# Swapping side chains on a minibinder for Pedobacter MliC

The target is an MliC family protein from Pedobacter.

Target sequence: MVKKVYTAVIMAGLFLTACNVNSKKEETSSTDSTTTVTKEEIVADSLVNEDGSKLGMVFNNSKNTATLVLSGEKIELTGQKAASGIWYKNDHYELRGKGRNLELTKDGKVVFSHKDDVVESTVIDKNGKKLQMSFNNTLNKATFLLDGETIDLKGDTTGSGIQYHNQNYIYTEHQGNMELKKDGKIIFEIKK

Starting binder: SKYKEEFEKIYKEHRKEYRQAFAGLPEEEEEFLEEFDEKNEEFLEKIEDGDVDEEEYKDYIYQLNRKLNFVIFKLNAKANQ

The two are predicted to dock like this:
């Protein structure tokens, strides 16, 4: 096992008026000859349901806050210690969940809920080889398990079928015909 | 110990989540998991030695949960770029 120890790199910044700049900046026009800059963990994303409902989110791990936008309303929440997943709340709102599967309540009533569209399937070829597949249709990603190896793929747009790939693998499916190639060689297939 | 079985379960579950989040980014995944494993194996050793009290354990798990949340959303935000 190769162990790597990364020495923290302090990116010097001149703009002392914002001692904690946005964590998305890896280097600013600031130059630091006098300060130690701690990178702030801030991430912004949104969850969109098939019905068009949307929750905007900004998580600030450095301040232990979450800022949400739901139907134009800005909601400020404070993080709570949870044994699993995340938990943020204020007097009226509570956000709970794990990963991208989150629920927002207002005064105990659900006002937004999101769960990724995940489809799981297992197929067995003529030789008894098992391919386990998990498709995240929300993120257009897939994870396969074959012969003890985990294969992580990104979905492609095709004219008449399903295709997922990474640097070494291509999975295709068309009208029940399934094919997984590794480096151009078929390593799993189902033919109808 | 009291925390070992629970921690091992959380560690395995988080590792699975990171592999799914890094799908298509094998170099970034390998680098991240190397550091992730080193840190968690060190903490597991402290648990096995009896050197972790309840406050330290809860704080460690809380930081793990927030880090997982950060990474999941950061990687998904990049996919939308």
């Amino acid at each position: 096992m190769v162990k790597k120890v990364y020495t923290a790199v302090i990116m010097a910044g001149l703009f002392l008026t914002a001692c904690n700049v946005n964590s998305k900046k890896e280097e600013t026009s600031s130059t630091d000859s006098t300060t130690t800059v701690t990178k702030e963990e801030i991430v912004a994303d949104s969850l969109v349901n098939e019905d068009g409902s949307k929750l905007g989110m900004v998580f600030n791990n450095s301040k232990n806050t979450a800022t949400l936008v739901l139907s134009g309303e800005k909601i400020e929440l404070t993080g709570q210690k949870a044994a699993s997943g995340i938990w943020y709340k204020n007097d009226h709102y509570e956000l709970r969940g794990k990963g991208r599967n989150l629920e927002l309540t207002k005064d105990g009533k659900v006002v937004f809920s999101h769960k990724d569209d995940v489809v799981e399937s297992t197929v067995i070829d003529k030789n008894g080889k098992k391919l386990q597949m998990s498709f995240n249709n929300t993120l257009n990603k897939a994870t396969f398990l074959l012969d003890g190896e985990t294969i992580d793929l990104k979905g492609d747009t095709t004219g008449s079928g399903i295709q997922y790939h990474n640097q070494n693998y291509i999975y295709t499916e068309h009208q029940g015909n399934m094919e997984l190639k590794k480096d151009g060689k078929i390593i799993f297939e189902i033919k109808k | 110990s009291k925390y070992k079985e629970e921690f091992e379960k959380i560690y395995k579950e988080h590792r699975k989540e990171y592999r799914q989040a890094f799908a298509g980014l094998p170099e970034e995944e390998e680098e991240f998991l190397e550091e992730f494993d080193e840190k968690n194996e060190e903490f597991l050793e402290k648990i096995e030695d009896g050197d972790v009290d309840e406050e330290e354990y809860k704080d460690y798990i809380y930081q793990l949960n927030r880090k997982l949340n950060f990474v999941i959303f950061k990687l998904n935000a990049k996919a939308n770029q």

Every structure and binding outcome here is computed, and none comes from an experiment.

## Round 1

Problem: How does the starting binder, our first reference, respond to H14N in helix 1 and R66K in helix 3?

Solution: It becomes a poorer predicted binder. Position 14 has no lasting target contact either way. K66 stays against the target's N61, trading a hydrogen bond to that residue's backbone for one to the target's N64. The binder also moves, so neither swap can be singled out.

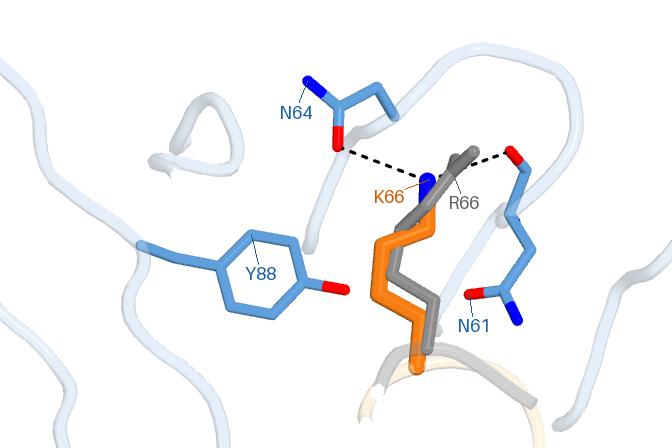
R66K near the target's N61 and N64, with the old side chain gray, the new one orange and target residues blue. In every panel, a dashed line is a polar contact in that particular model; only those that persist from model to model count as bonds in the text.

## Round 2

Problem: What do E13D, P26D, E34T and F70Y do together?

Solution: They bring a predicted loss. Binder E13 forms a salt bridge with the target's K98, which the shorter aspartate gives up, a plausible cost. Y70 keeps phenylalanine's contacts with target E41, I42 and V43, while positions 26 and 34 contribute little directly.

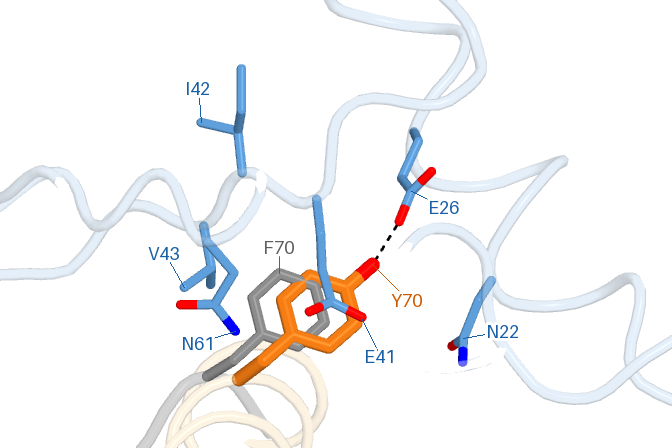
F70Y beside the target's E41, I42 and V43.

## Round 3

Problem: How does the binder fare with E29R in helix 2 and N76D in helix 3?

Solution: The predicted gain is large, and this becomes the reference. Binder E29 sits near the target's D152, acid against acid, and arginine turns that pairing into a salt bridge. Position 76 leaves target L139 for R100, a suitable neighbor for an acid. Better charge matching probably helps, though the swaps share the credit.

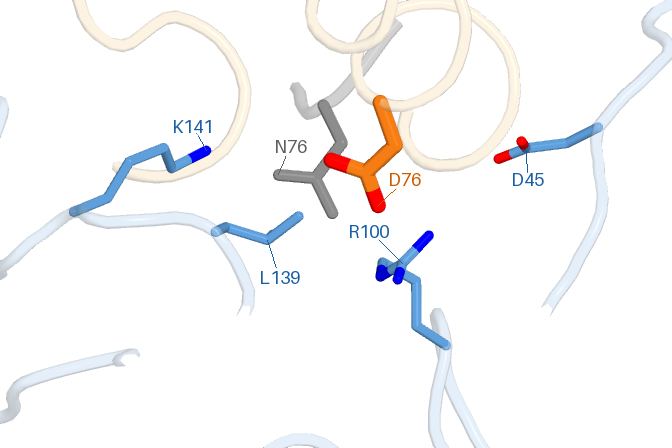
N76D among the target's D45, R100, L139 and K141.

## Round 4

Problem: What follows from P26H and F43G, both in helix 2?

Solution: The pair is predicted to destabilize the complex. Neither position holds the target before or after. Glycine may loosen the helix, but the contacts don't explain the result.

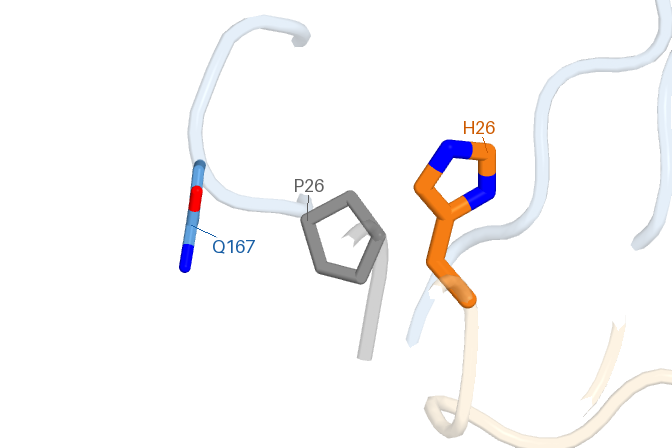
P26H with the target's Q167.

## Round 5

Problem: Does E41L, in the binder's helix 2, make a difference?

Solution: Predicted binding is essentially unchanged, so the reference stays. Neither glutamate nor leucine engages the target, leaving the added hydrophobic surface without a partner there.

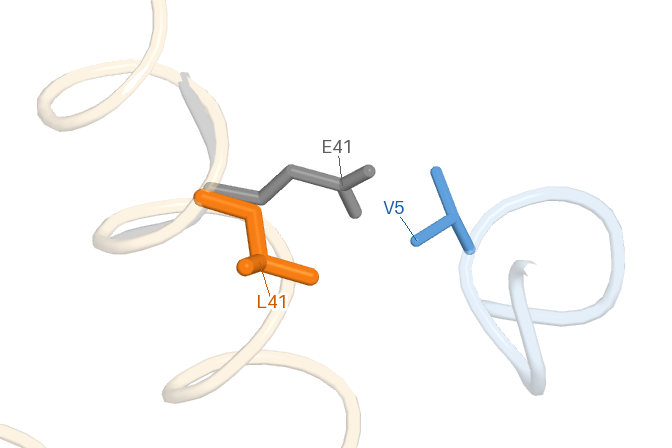
E41L near the target's V5, with the old binder overlaid on the new pose.

## Round 6

Problem: What about F36M, E41A and L44D in helix 2, with L64E in helix 3?

Solution: The prediction holds about level, and the swaps are dropped. These positions lack lasting target contacts in either design, which may be why such different chemistry is tolerated.

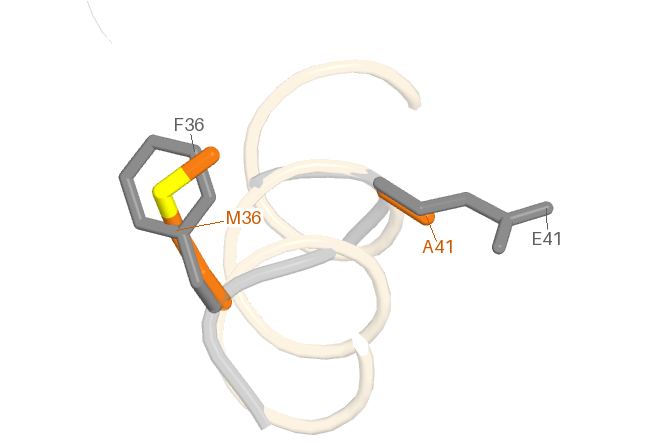
E41A and F36M, with the old binder overlaid on the new pose and no target residue close enough to draw.

## Round 7

Problem: What happens when I72V trims a side chain in helix 3?

Solution: The result is a better predicted binder and the new reference. Isoleucine only grazes the target's G99, whereas valine rests against it. Binder K67 also regains a salt bridge with target E41. The smaller side chain may let the helix sit more snugly against this loop.

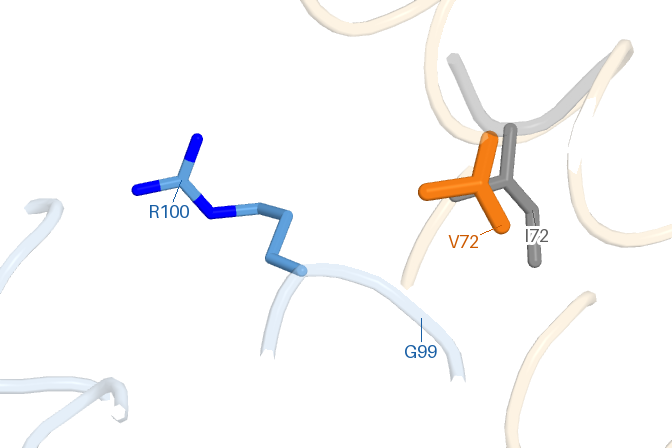
I72V by the target's G99 and R100.

## Round 8

Problem: How does helix 3 take D59A, Y62F, Q63R and N69G?

Solution: The predicted loss is large. In the reference, binder D59 pairs with target K81, Y62 hydrogen-bonds to target N64, and Q63 and N69 touch target F15 and I86, respectively. The swaps remove a charge and a hydroxyl and put glycine in a helix. Any could matter, but the variant cannot be placed reliably, so its contacts are unknown.

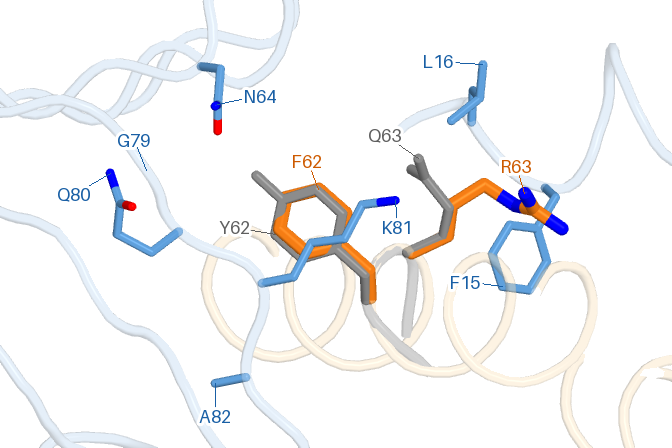
Y62F and Q63R near the target's F15, N64, Q80 and K81, with the variant overlaid on the earlier design's pose.

## Round 9

Problem: Where do E28W in helix 2 and R66N in helix 3 lead?

Solution: They give a poorer predicted binder. W28 finds the target's F15, but the short N66 keeps only part of arginine's hold on target N61. Binder E13 and K16 also lose their salt bridges to target K98 and E120, so the cause may be spread out.

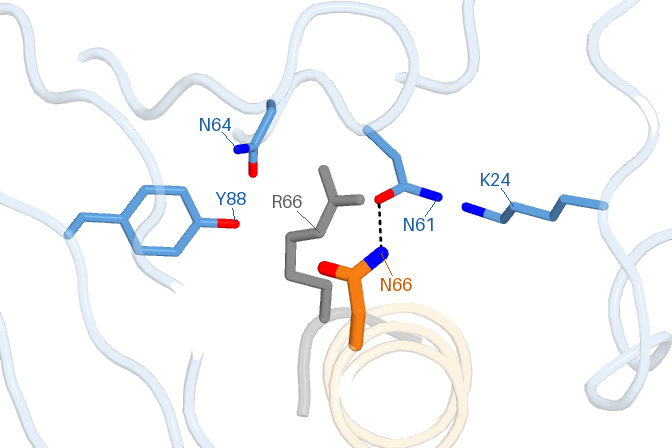
R66N beside the target's N61 and N64.

## Round 10

Problem: What is the effect of R19W in helix 1 with E31I in helix 2?

Solution: Together they are predicted to destabilize the complex. Binder R19 lies against the target's T150, which the stiffer tryptophan merely brushes, and I31 finds no partner. The binder's E13 and K16 bridges disappear, as does its Q20 hydrogen bond to target S134, suggesting that helix 1 is displaced.

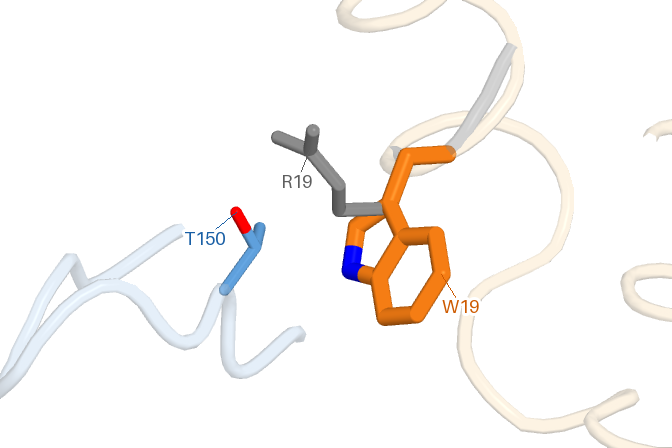
R19W at the target's T150, with the old binder overlaid on the new pose.

## Round 11

Problem: What comes of two glutamines in helix 3, R66Q and F73Q?

Solution: There is no clear predicted change, and the reference stands. Binder F73 fills a largely hydrophobic patch that includes target V43, L47, M57, F59 and L102, while Q73 touches only F59. Q66 keeps a hydrogen bond to target N61. New contacts, such as binder N69 bonding to the backbone of target G85, might compensate, but the tolerance is largely unexplained.

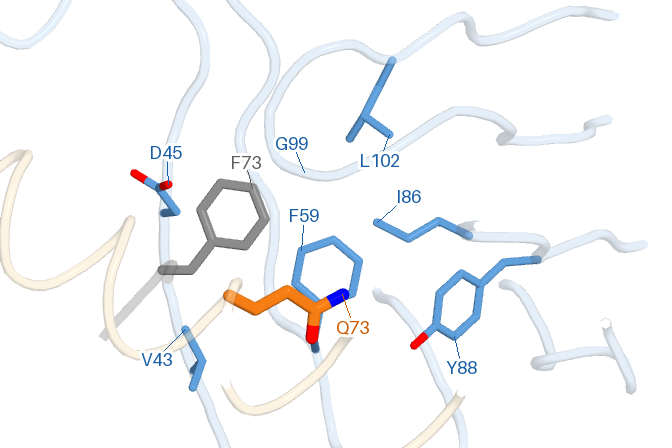
F73Q among the target's V43, D45, F59 and L102.

## Round 12

Problem: How much does N65S, in helix 3, matter?

Solution: This swap alone causes a large predicted loss. Binder N65 hydrogen-bonds to the backbone of target A82 and G85 and nestles against S84 and G85. Serine only skims that loop. It is polar too, but apparently lacks the reach and bonding geometry of asparagine's amide.

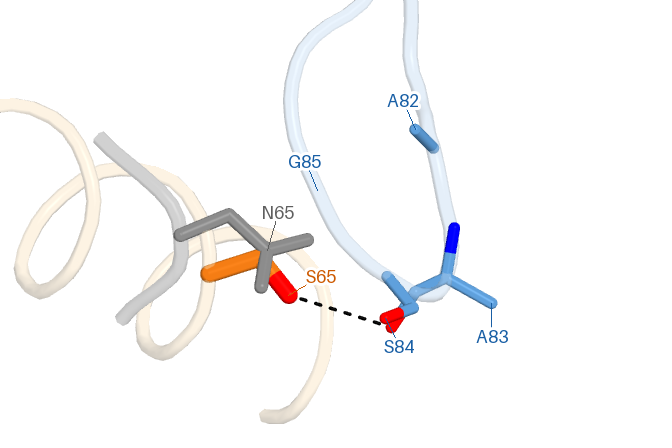
N65S against the target's loop from A82 to G85.

## Round 13

Problem: What do H14N and F70Y do as a pair?

Solution: They are predicted to stabilize the complex, and both enter the reference. Binder N14 hydrogen-bonds to target K98, which H14 does not, and binder L68 now meets that lysine too. Y70 retains target E41, I42 and V43 and adds target L14. Both swaps appear in earlier predicted losses, so their value seems to depend on the surrounding sequence.

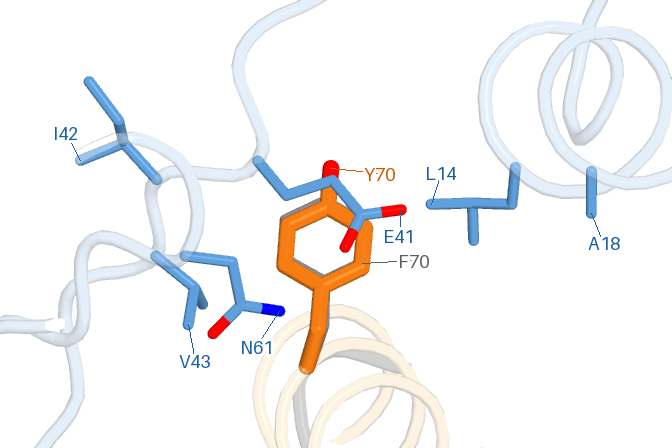
F70Y with the target's L14, E41, I42 and V43.

## Round 14

Problem: How do E6K in helix 1 and F73V in helix 3 fare?

Solution: The variant is a much poorer predicted binder. Position 6 loses only a faint touch on target A83. V73 keeps target V43, D45 and F59 but no longer reaches L47, M57, R100 or L102. Lost packing is a tempting explanation, yet round 11 tolerates glutamine here with even less. Valine's poor fit to helices, or the charge reversal at position 6, may contribute.

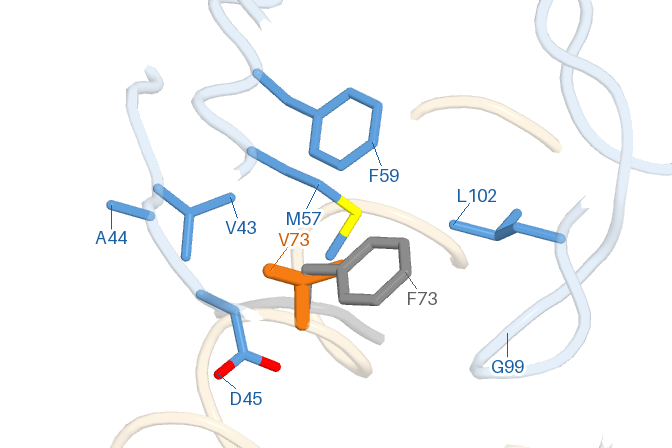
F73V facing the target's V43, D45, M57, F59 and L102.

## Round 15

Problem: What results from E6D, A23S, I61V and R66K?

Solution: A predicted gain makes this the reference. Binder S23 sits more firmly against target D152 than alanine does, and K66 preserves arginine's bonds to target N61 and N64. D6 has no lasting contact, and V61, like isoleucine, only grazes target A82 and A83. Binder N65 recovers its bond to the A82 backbone, lost in round 13. These small adjustments may add up, but none is isolated.

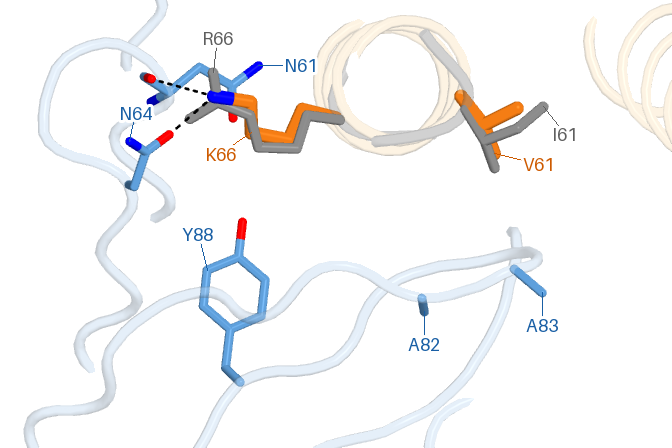
R66K and I61V near the target's N61, N64, A82 and A83.

## Round 16

Problem: What happens with R29Y in helix 2 and K67N, N69T and Y70R in helix 3?

Solution: Predicted binding falls sharply, and no dependable placement emerges. The swaps remove the binder charges that pair with target D152 and E41, alter the residue against target F59 and I86, and replace the ring against target I42 and V43 with a charged chain. The cause could be any or all of these.

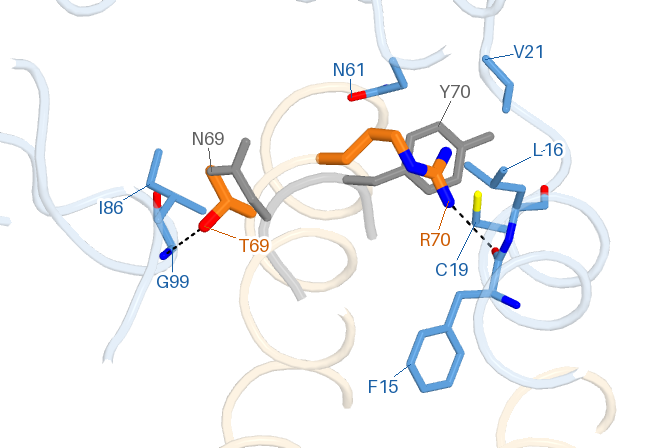
Y70R and N69T with the target's F15, N61, I86 and G99.

## What this target wants

The best design comes from round 15 and carries E6D, H14N, A23S, E29R, I61V, R66K, F70Y, I72V and N76D. It is a far better predicted binder than the start, with a confidently modelled interface.

Final binder: SKYKEDFEKIYKENRKEYRQAFSGLPEEREEFLEEFDEKNEEFLEKIEDGDVDEEEYKDYVYQLNKKLNYVVFKLDAKANQ

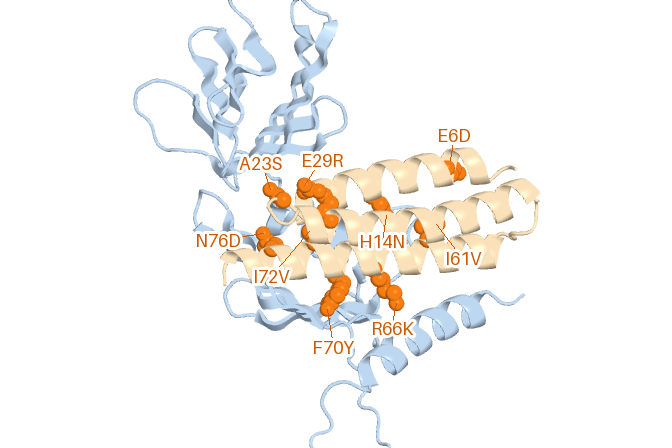
The final complex, with the target pale blue, the binder pale orange and side chains that differ from the start as orange spheres.

The predictions favor an interface built around the binder's helix 3. Single swaps give the clearest evidence: asparagine over serine at 65, to reach the backbone of the target's A82–G85 loop, and valine over isoleucine at 72, against target G99.

Grouped swaps suggest a long, basic side chain at binder position 66 for target N61, and aromatic rings at 62, 70 and 73 for the surfaces around target K81, I42 and F59, respectively. The case for F73 is mixed, since one glutamine variant holds level.

Around that core, the predictions favor complementary charges, pairing binder R29 with target D152, D76 with R100, E13 with K98, K16 with E120, D59 with K81 and K67 with E41. They argue against an acid facing target D152, shortening binder N65, or replacing several contacting residues of helix 3 with different chemistry at once.